The target is an XRE family transcriptional regulator from Leptospira. Its binding site is a largely helical surface, with some loops, where nonpolar side chains lie among acidic and basic ones.

Target sequence: MSSKEDLSAAGKRFMHALRMKGYESNKDISEFAKKHRKGVTTIYRYGRGESEIPEAFLDRLLHQESISKIFITKNKGVWKASLEEKMSLFDKDTEILKWSKTIKEDLNFARMQYLCRNLKEGELDLLGRIAAELQLASDYKLLWSLLSIVINLPPEGRETCARYCIKIEQTFFKKKLKQKLVLK

Starting design, a minibinder of 66 residues with two helices: SRERERKRRILEVELRIVEVLLDAAQTQHYNLRVSGAPSEEIEKKKKEVLFLIRAYRGVKSELAAV

Modelled complex:
Amino acid sequence: MSSKEDLSAAGKRFMHALRMKGYESNKDISEFAKKHRKGVTTIYRYGRGESEIPEAFLDRLLHQESISKIFITKNKGVWKASLEEKMSLFDKDTEILKWSKTIKEDLNFARMQYLCRNLKEGELDLLGRIAAELQLASDYKLLWSLLSIVINLPPEGRETCARYCIKIEQTFFKKKLKQKLVLK
Amino acid sequence: SRERERKRRILEVELRIVEVLLDAAQTQHYNLRVSGAPSEEIEKKKKEVLFLIRAYRGVKSELAAV
């Protein structure tokens, strides 16, 4: 059972996390509420500490928004959930798996490790930048879709796609250079 | 040294990739559970998550040793 002071503090941390996720304006909060099938009034009541944030809702935010439960409820860490926080759900199961030799069963992971360890420095740098963009980009779904399309194309399709991308890049680069010269 | 620096960069890329995979798998597992998917499907995804946790911890440990 939480005190009124505890609920108010948790509410402030909840609203802070929403702002850090980019849900700042009343319109943003309305979109957030709709996304998570909650009333807008309910979200603001949580923020003001007028009602306790349900555990199931905190679980949803942890997994779908990467918002830390421990930050909201216990003022530990920062607003953005770590992978370790999400992994704690599996602590019991991972102790059981300590005795398992199942890592060899995932050939895709072994292939990824092999490739990373055999890439040239420039190729490794590019792969790292792609991974970083997939974690951080606001247009993540578009980037993921483009990569998936290209990967699933046959070789001649990839070649055709590459020629169009080079043409687009050249057009985009020429426009950017022209803008630079004008601004000087 | 250059050899040590390259080993560190390789492990850093491996870590970023496994982090993306683990995060996606955890979200997929959660979504299957809350949607009431067949238990066989939930268990298969759970095994994938557990494998990725081991990979994540292994890469982190190896990176810390560089």
């Amino acid at each position: 059972m939480s005190s009124k002071e505890d609920l108010s503090a948790a509410g402030k941390r909840f609203m802070h996390a929403l702002r850090m996720k980019g849900y700042e304006s009343n319109k943003d909060i309305s979109e957030f509420a709709k996304k998570h099938r909650k009333g807008v009034t309910t979200i603001y009541r949580y923020g003001r500490g007028e009602s306790e944030i349900p555990e199931a809702f905190l679980d949803r935010l942890l997994h779908q928004e990467s918002i830390s439960k421990i930050f909201i409820t216990k003022n530990k860490g920062v607003w953005k959930a770590s992978l370790e926080e999400k992994m704690s759900l599996f602590d019991k199961d991972t102790e059981i798996l300590k005795w398992s030799k199942t890592i060899k069963e995932d050939l895709n992971f072994a292939r990824m490790q092999y490739l990373c360890r055999n890439l040239k420095e420039g190729e490794l740098d590019l792969l790292g930048r792609i991974a970083a963009e997939l974690q951080l980009a606001s247009d993540y779904k578009l980037l993921w879709s483009l990569l998936s399309i290209v990967i699933n194309l046959p070789p001649e399709g990839r070649e055709t796609c590459a020629r169009y991308c080079i043409k687009i890049e050249q057009t985009f680069f020429k426009k950017k250079l022209k803008q630079k010269l004008v601004l000087k | 040294s250059r050899e040590r620096e390259r080993k560190r960069r390789i492990l850093e890329v491996e870590l970023r990739i496994v982090e993306v995979l683990l995060d996606a798998a955890q979200t997929q597992h959660y979504n299957l559970r809350v949607s009431g998917a067949p238990s066989e499907e939930i268990e298969k995804k759970k095994k994938e998550v557990l494998f990725l946790i081991r990979a994540y911890r292994g890469v982190k440990s190896e990176l810390a040793a560089v």

All structures described here, and all gains, losses and neutral effects, are computational estimates rather than measurements. Each candidate is made from the incumbent, meaning the best design so far, and is compared with it. Mutations always refer to the binder.

In comparison to the starting design, the candidate carrying R9S, V49L and F51Y shows a predicted loss of affinity. In helix 1, serine gives up the salt bridge from R9 to target E121. In helix 2, leucine keeps the valine's contact with target F90, but tyrosine does not retain the packing of F51 against target I103, D106 and F109. The binder also shifts, and the loss cannot be assigned to any one mutation.

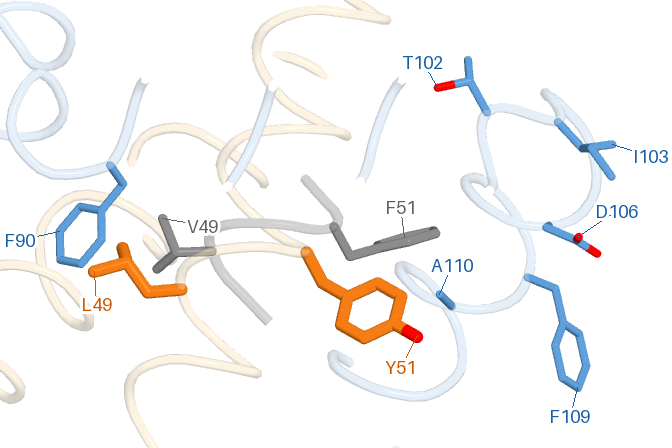
F51Y and V49L near target F90, I103, D106 and F109, with old side chains in gray, new ones in orange and target residues in blue. Here and below, any dashes link polar atoms that lie close in one sampled model; the description keeps to bonds found in a majority of the models.

The next candidate carries L11I, which is predicted to leave the strength of the interaction alone. The helix 1 leucine only grazes target R117, and isoleucine finds no lasting partner, so there is probably little to lose. As the pose adjusts, binder I17 reaches target R111 and binder E62 pairs with target K104. The mutation is not kept.

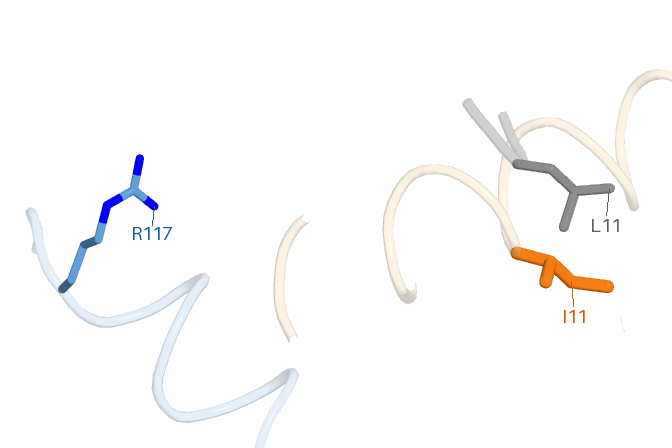
L11I beside target R117.

Applied to the incumbent, E19A is binding-neutral in the model. The helix 1 glutamate rests against target L83 and hydrogen-bonds to target Q135, whereas alanine merely brushes L83. Binder Y30 also loses touch with target Q64. The hydrogen bond appears dispensable here, but its removal brings no advantage, and E19 stays.

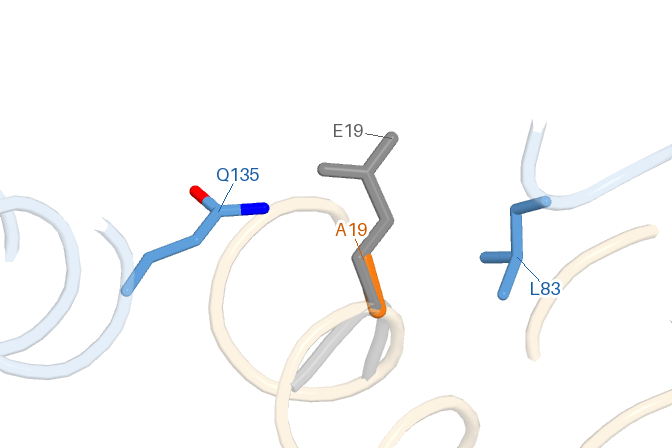
E19A with target L83 and Q135.

For the candidate combining R6H, R16W and E19D, predicted binding strength shrinks sharply. In the incumbent's helix 1, R6 hydrogen-bonds to the backbone of target L119, R16 lightly touches target G128, A131 and Q135, and E19 engages target L83 and Q135. The candidate cannot be placed reliably on the target, so there are no new contacts to explain the decline.

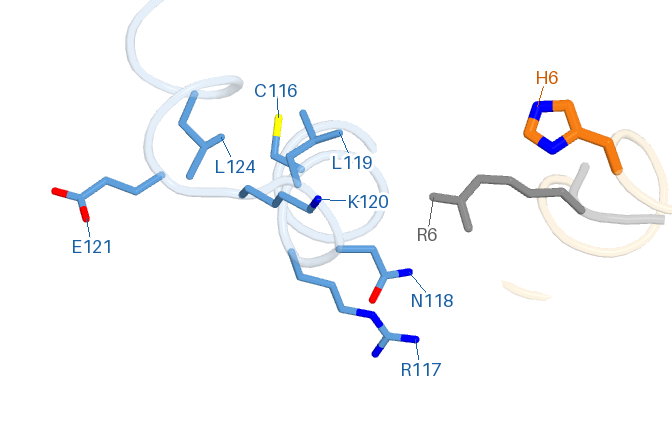
R6H near target residues C116 to E121 and L124.

The predicted binding outlook for R9E is neutral. Reversing the charge removes the salt bridge to target E121, and the glutamate has no stable partner. The binder repositions and its I17 meets target Y114, which may compensate. Alternatively, the bridge may contribute little. The starting design remains the incumbent.

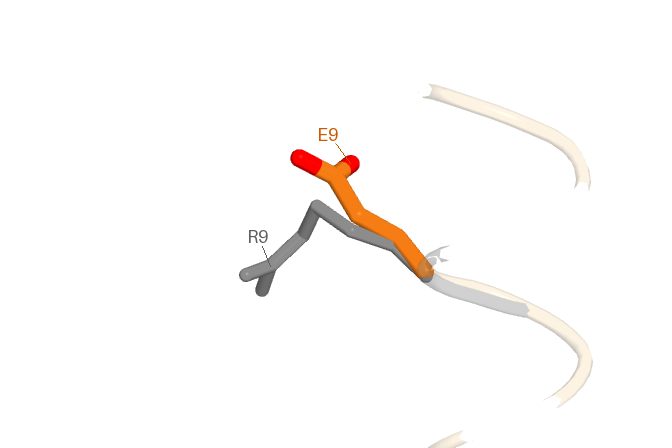
R9E, with the old binder overlaid on the new pose and no target residue close enough to draw.

With F51N, the binder is expected to grip the target about as well as before. The small polar asparagine only skims target I103, where the ring lay against target I103, D106 and F109. The pose moves, bringing binder I17 onto target R111. An aromatic residue thus seems unnecessary at position 51 in this background, although F51 is retained.

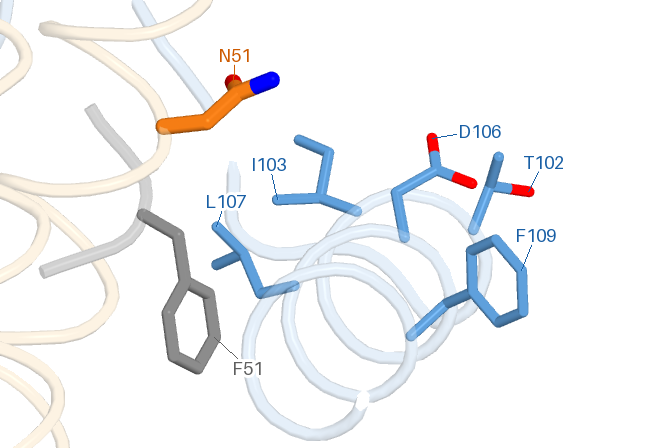
F51N among target T102, I103, D106, L107 and F109.

Relative to the incumbent, the binder carrying K60R shows essentially no change in computed affinity. Either basic side chain forms a salt bridge from helix 2 to target E84, consistent with charge mattering more than shape here. An added pairing of binder E62 with target K104 brings no evident benefit, and K60 stays.

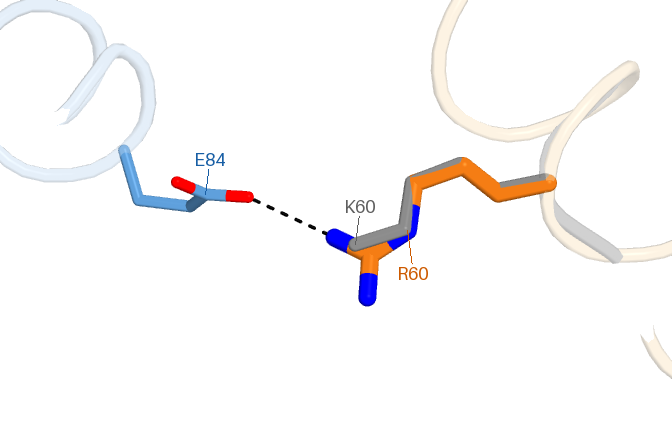
K60R and target E84, with the old binder overlaid on the new pose.

Together, I10V, Y30R and R57S greatly weaken the predicted interaction. In the incumbent, I10 sits against target C116, R117 and L124, and Y30 against target R60, H63 and Q64, while R57 in helix 2 makes only glancing contact with target M87, D91 and T94. No dependable pose emerges for the candidate. Disturbed packing toward both ends of helix 1 is a plausible cause, but the mutations are not tested separately.

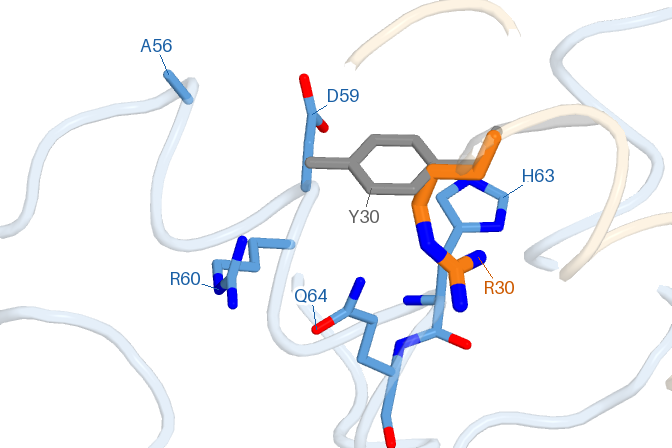
Y30R near target D59, R60, H63 and Q64, with the candidate overlaid on the earlier design's pose.

Introduced into the incumbent, L11Q, E14N and I53F favor binding in the model. Q11 has no persistent contact. N14 gives up the glutamate's packing against target M112, Q113 and C116 and its salt bridge to target R117, and only grazes target L107 and R111. In helix 2, F53 lies against target E84 and M87, where isoleucine met target M87, F90 and T94.

The pose shifts as well. Binder I17 gains target Y114, binder V49 gains target M87, and binder Q26 hydrogen-bonds to the backbone of target L83. Meanwhile binder L22 and Y56 leave target M87, and binder L50 leaves target D93. This comparison alone cannot apportion the gain, and all three mutations pass into the new incumbent.

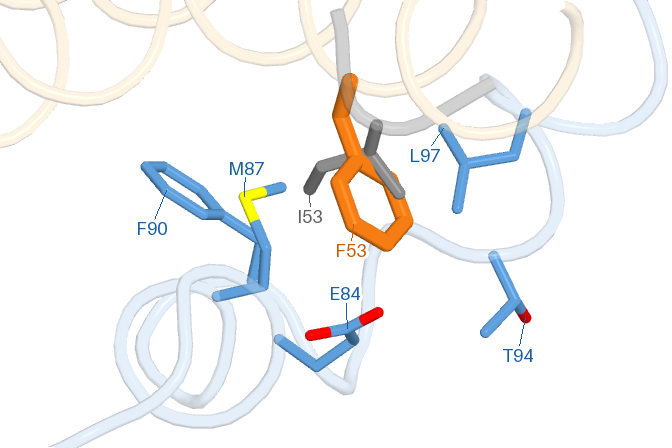
I53F with target E84, M87, F90, T94 and L97.

For the Q26I candidate, computed binding strength holds about level. Isoleucine in helix 1 cannot make the side-chain hydrogen bond to target L83, but it keeps contact with target K86 and adds target M87. Binder L50 picks up target D93 and L97, and binder F53 trades target E84 for T94. Added packing may offset the missing bond. The mutation is not carried forward.

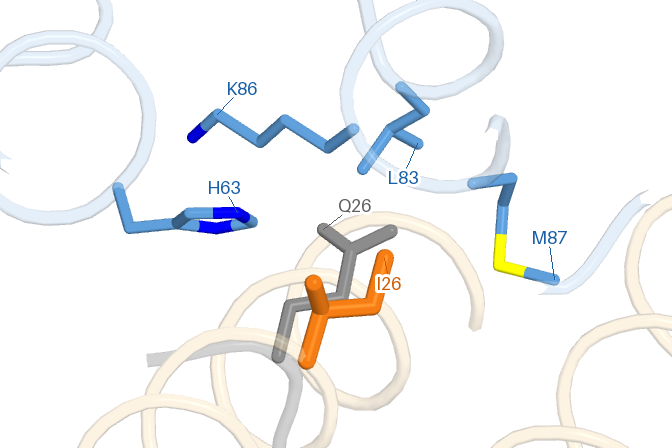
Q26I near target H63, L83, K86 and M87.

For I17V, Y30W and Y56L in combination, the predicted outlook is strongly negative. In the incumbent, I17 contacts target Y114, Y30 lies along target D59, R60 and H63, and Y56 packs against target L83 and E84 while hydrogen-bonding to the latter. Valine is shorter, tryptophan is bulkier and leucine lacks the hydroxyl. Any of these could matter, but without a trustworthy pose the cause is unresolved.

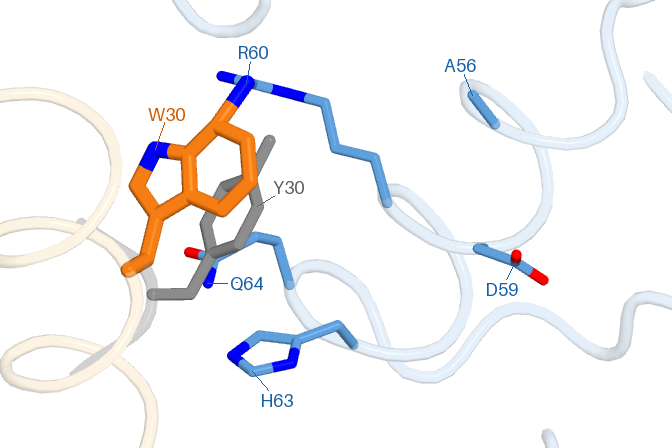
Y30W with target A56, D59, R60, H63 and Q64.

With L50Y, the modelled grip on the target is about the same. Tyrosine preserves the helix 2 leucine's contacts with target F90 and I96, and adds packing and a hydrogen bond to target D93. That bond may do little more than replace bonds to water. The incumbent keeps L50.

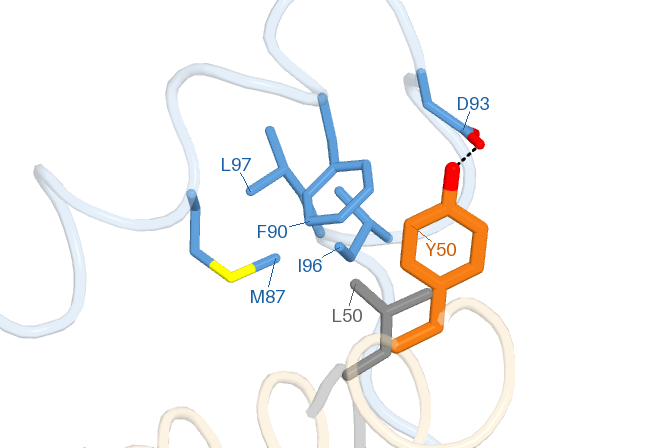
L50Y near target F90, D93, I96 and L97.

Compared with the incumbent, the binder carrying the reversion F53I shows a loss of predicted affinity. Isoleucine again contacts target M87, F90 and T94, and binder L22 and Y56 regain target M87. However, binder Q26 loses its bond to the target L83 backbone, and binder V49 parts from target M87. This isolates a benefit of phenylalanine in this background, perhaps from the way its ring seats the helices around target E84 and M87.

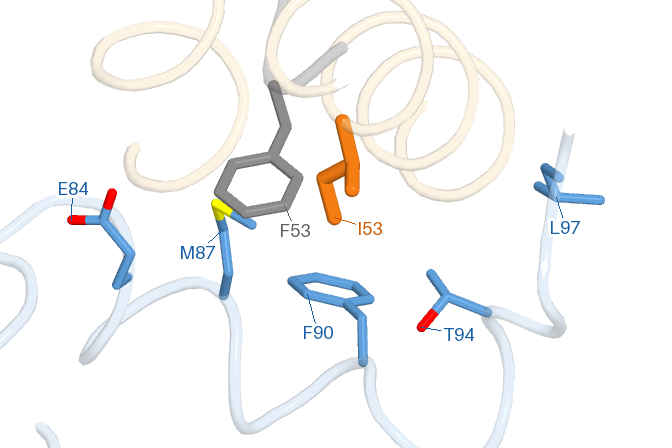
F53I with target E84, M87, F90, T94 and L97.

The next candidate carries N14L, which is predicted to strengthen the interaction. Asparagine scarcely reaches target L107 and R111, whereas leucine packs against target M112, Q113 and C116. A nonpolar side chain plausibly suits this methionine and cysteine patch, which the original glutamate also reached. In the shifted pose, binder I17 leaves target Y114, while binder R6 hydrogen-bonds to the backbone of target R117 and L119 and pairs with target E121. This candidate becomes the incumbent.

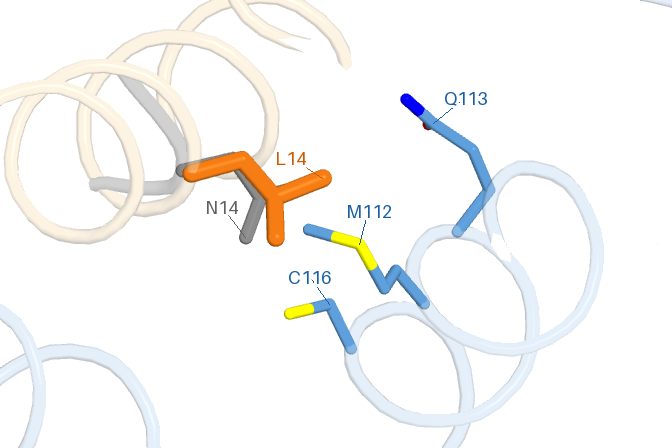
N14L with target M112, Q113 and C116, the old binder being overlaid on the new pose.

Applied to this incumbent, K7E favors binding in the model. The helix 1 lysine has no stable partner, but glutamate forms a salt bridge with target R117. Charge complementarity is the likely explanation, and the gain comes even though binder L50 loses contact with target I96. The mutation is carried forward.

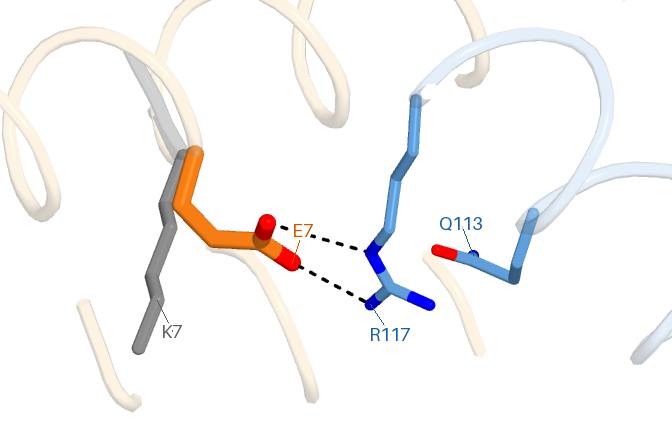
K7E near target Q113 and R117.

For the E7R candidate, predicted binding strength shrinks. The salt bridge to target R117 disappears, and arginine, like the earlier lysine, makes no sustained contact. Both basic residues fare worse than glutamate, which supports a preference for negative charge here. E7 is retained.

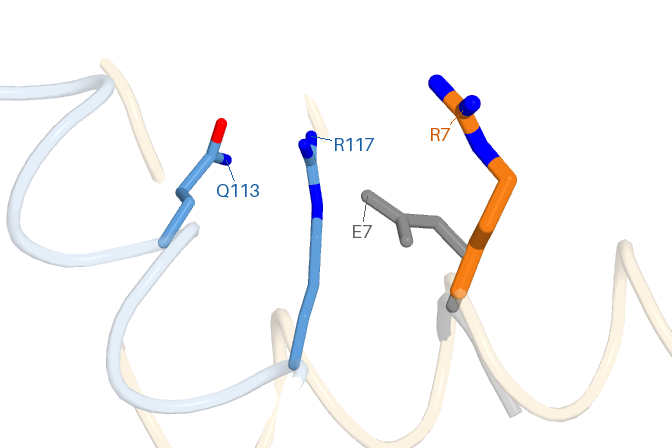
E7R near target Q113 and R117.

The best design overall carries K7E, L11Q, E14L and I53F. Its interface is modelled with confidence, and it is predicted to bind far better than the starting design.

Final sequence: SRERERERRIQEVLLRIVEVLLDAAQTQHYNLRVSGAPSEEIEKKKKEVLFLFRAYRGVKSELAAV

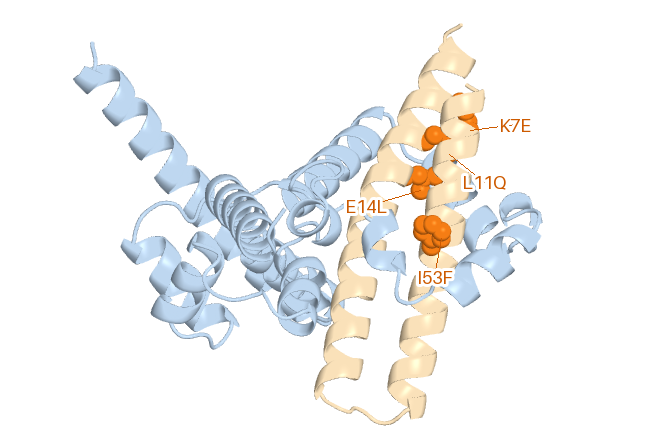
The whole final complex, with the target in pale blue, the binder in pale orange and side chains that differ from the start as orange spheres.

The predictions favor a binder with an acidic residue at position 7 facing target R117, leucine at position 14 against target M112, Q113 and C116, and phenylalanine at position 53 against target E84 and M87. Each preference is supported by a single-mutation comparison. Binder Q11 hydrogen-bonds to target Q113 in the final model, but its own contribution is not isolated.

Around these positions, nonpolar helix 1 residues I10, V13, I17 and V20 cover target C116, L124, L127 and W144, while helix 2 residues V49 and L50 meet target F90. Basic residues at binder positions 6 and 60 pair with target E121 and E84, respectively. Binder positions 9, 11, 19, 26, 50, 51 and 60 each tolerate the single substitution tried, without predicted gain.

The predictions disfavor a basic residue at binder position 7, asparagine in place of leucine at 14, and a return to isoleucine at 53. They also suggest caution in replacing binder R6, I10, R16, I17, Y56, R57 and especially Y30, or in placing aspartate at 19, although the large predicted losses involving these positions all come from combined mutations.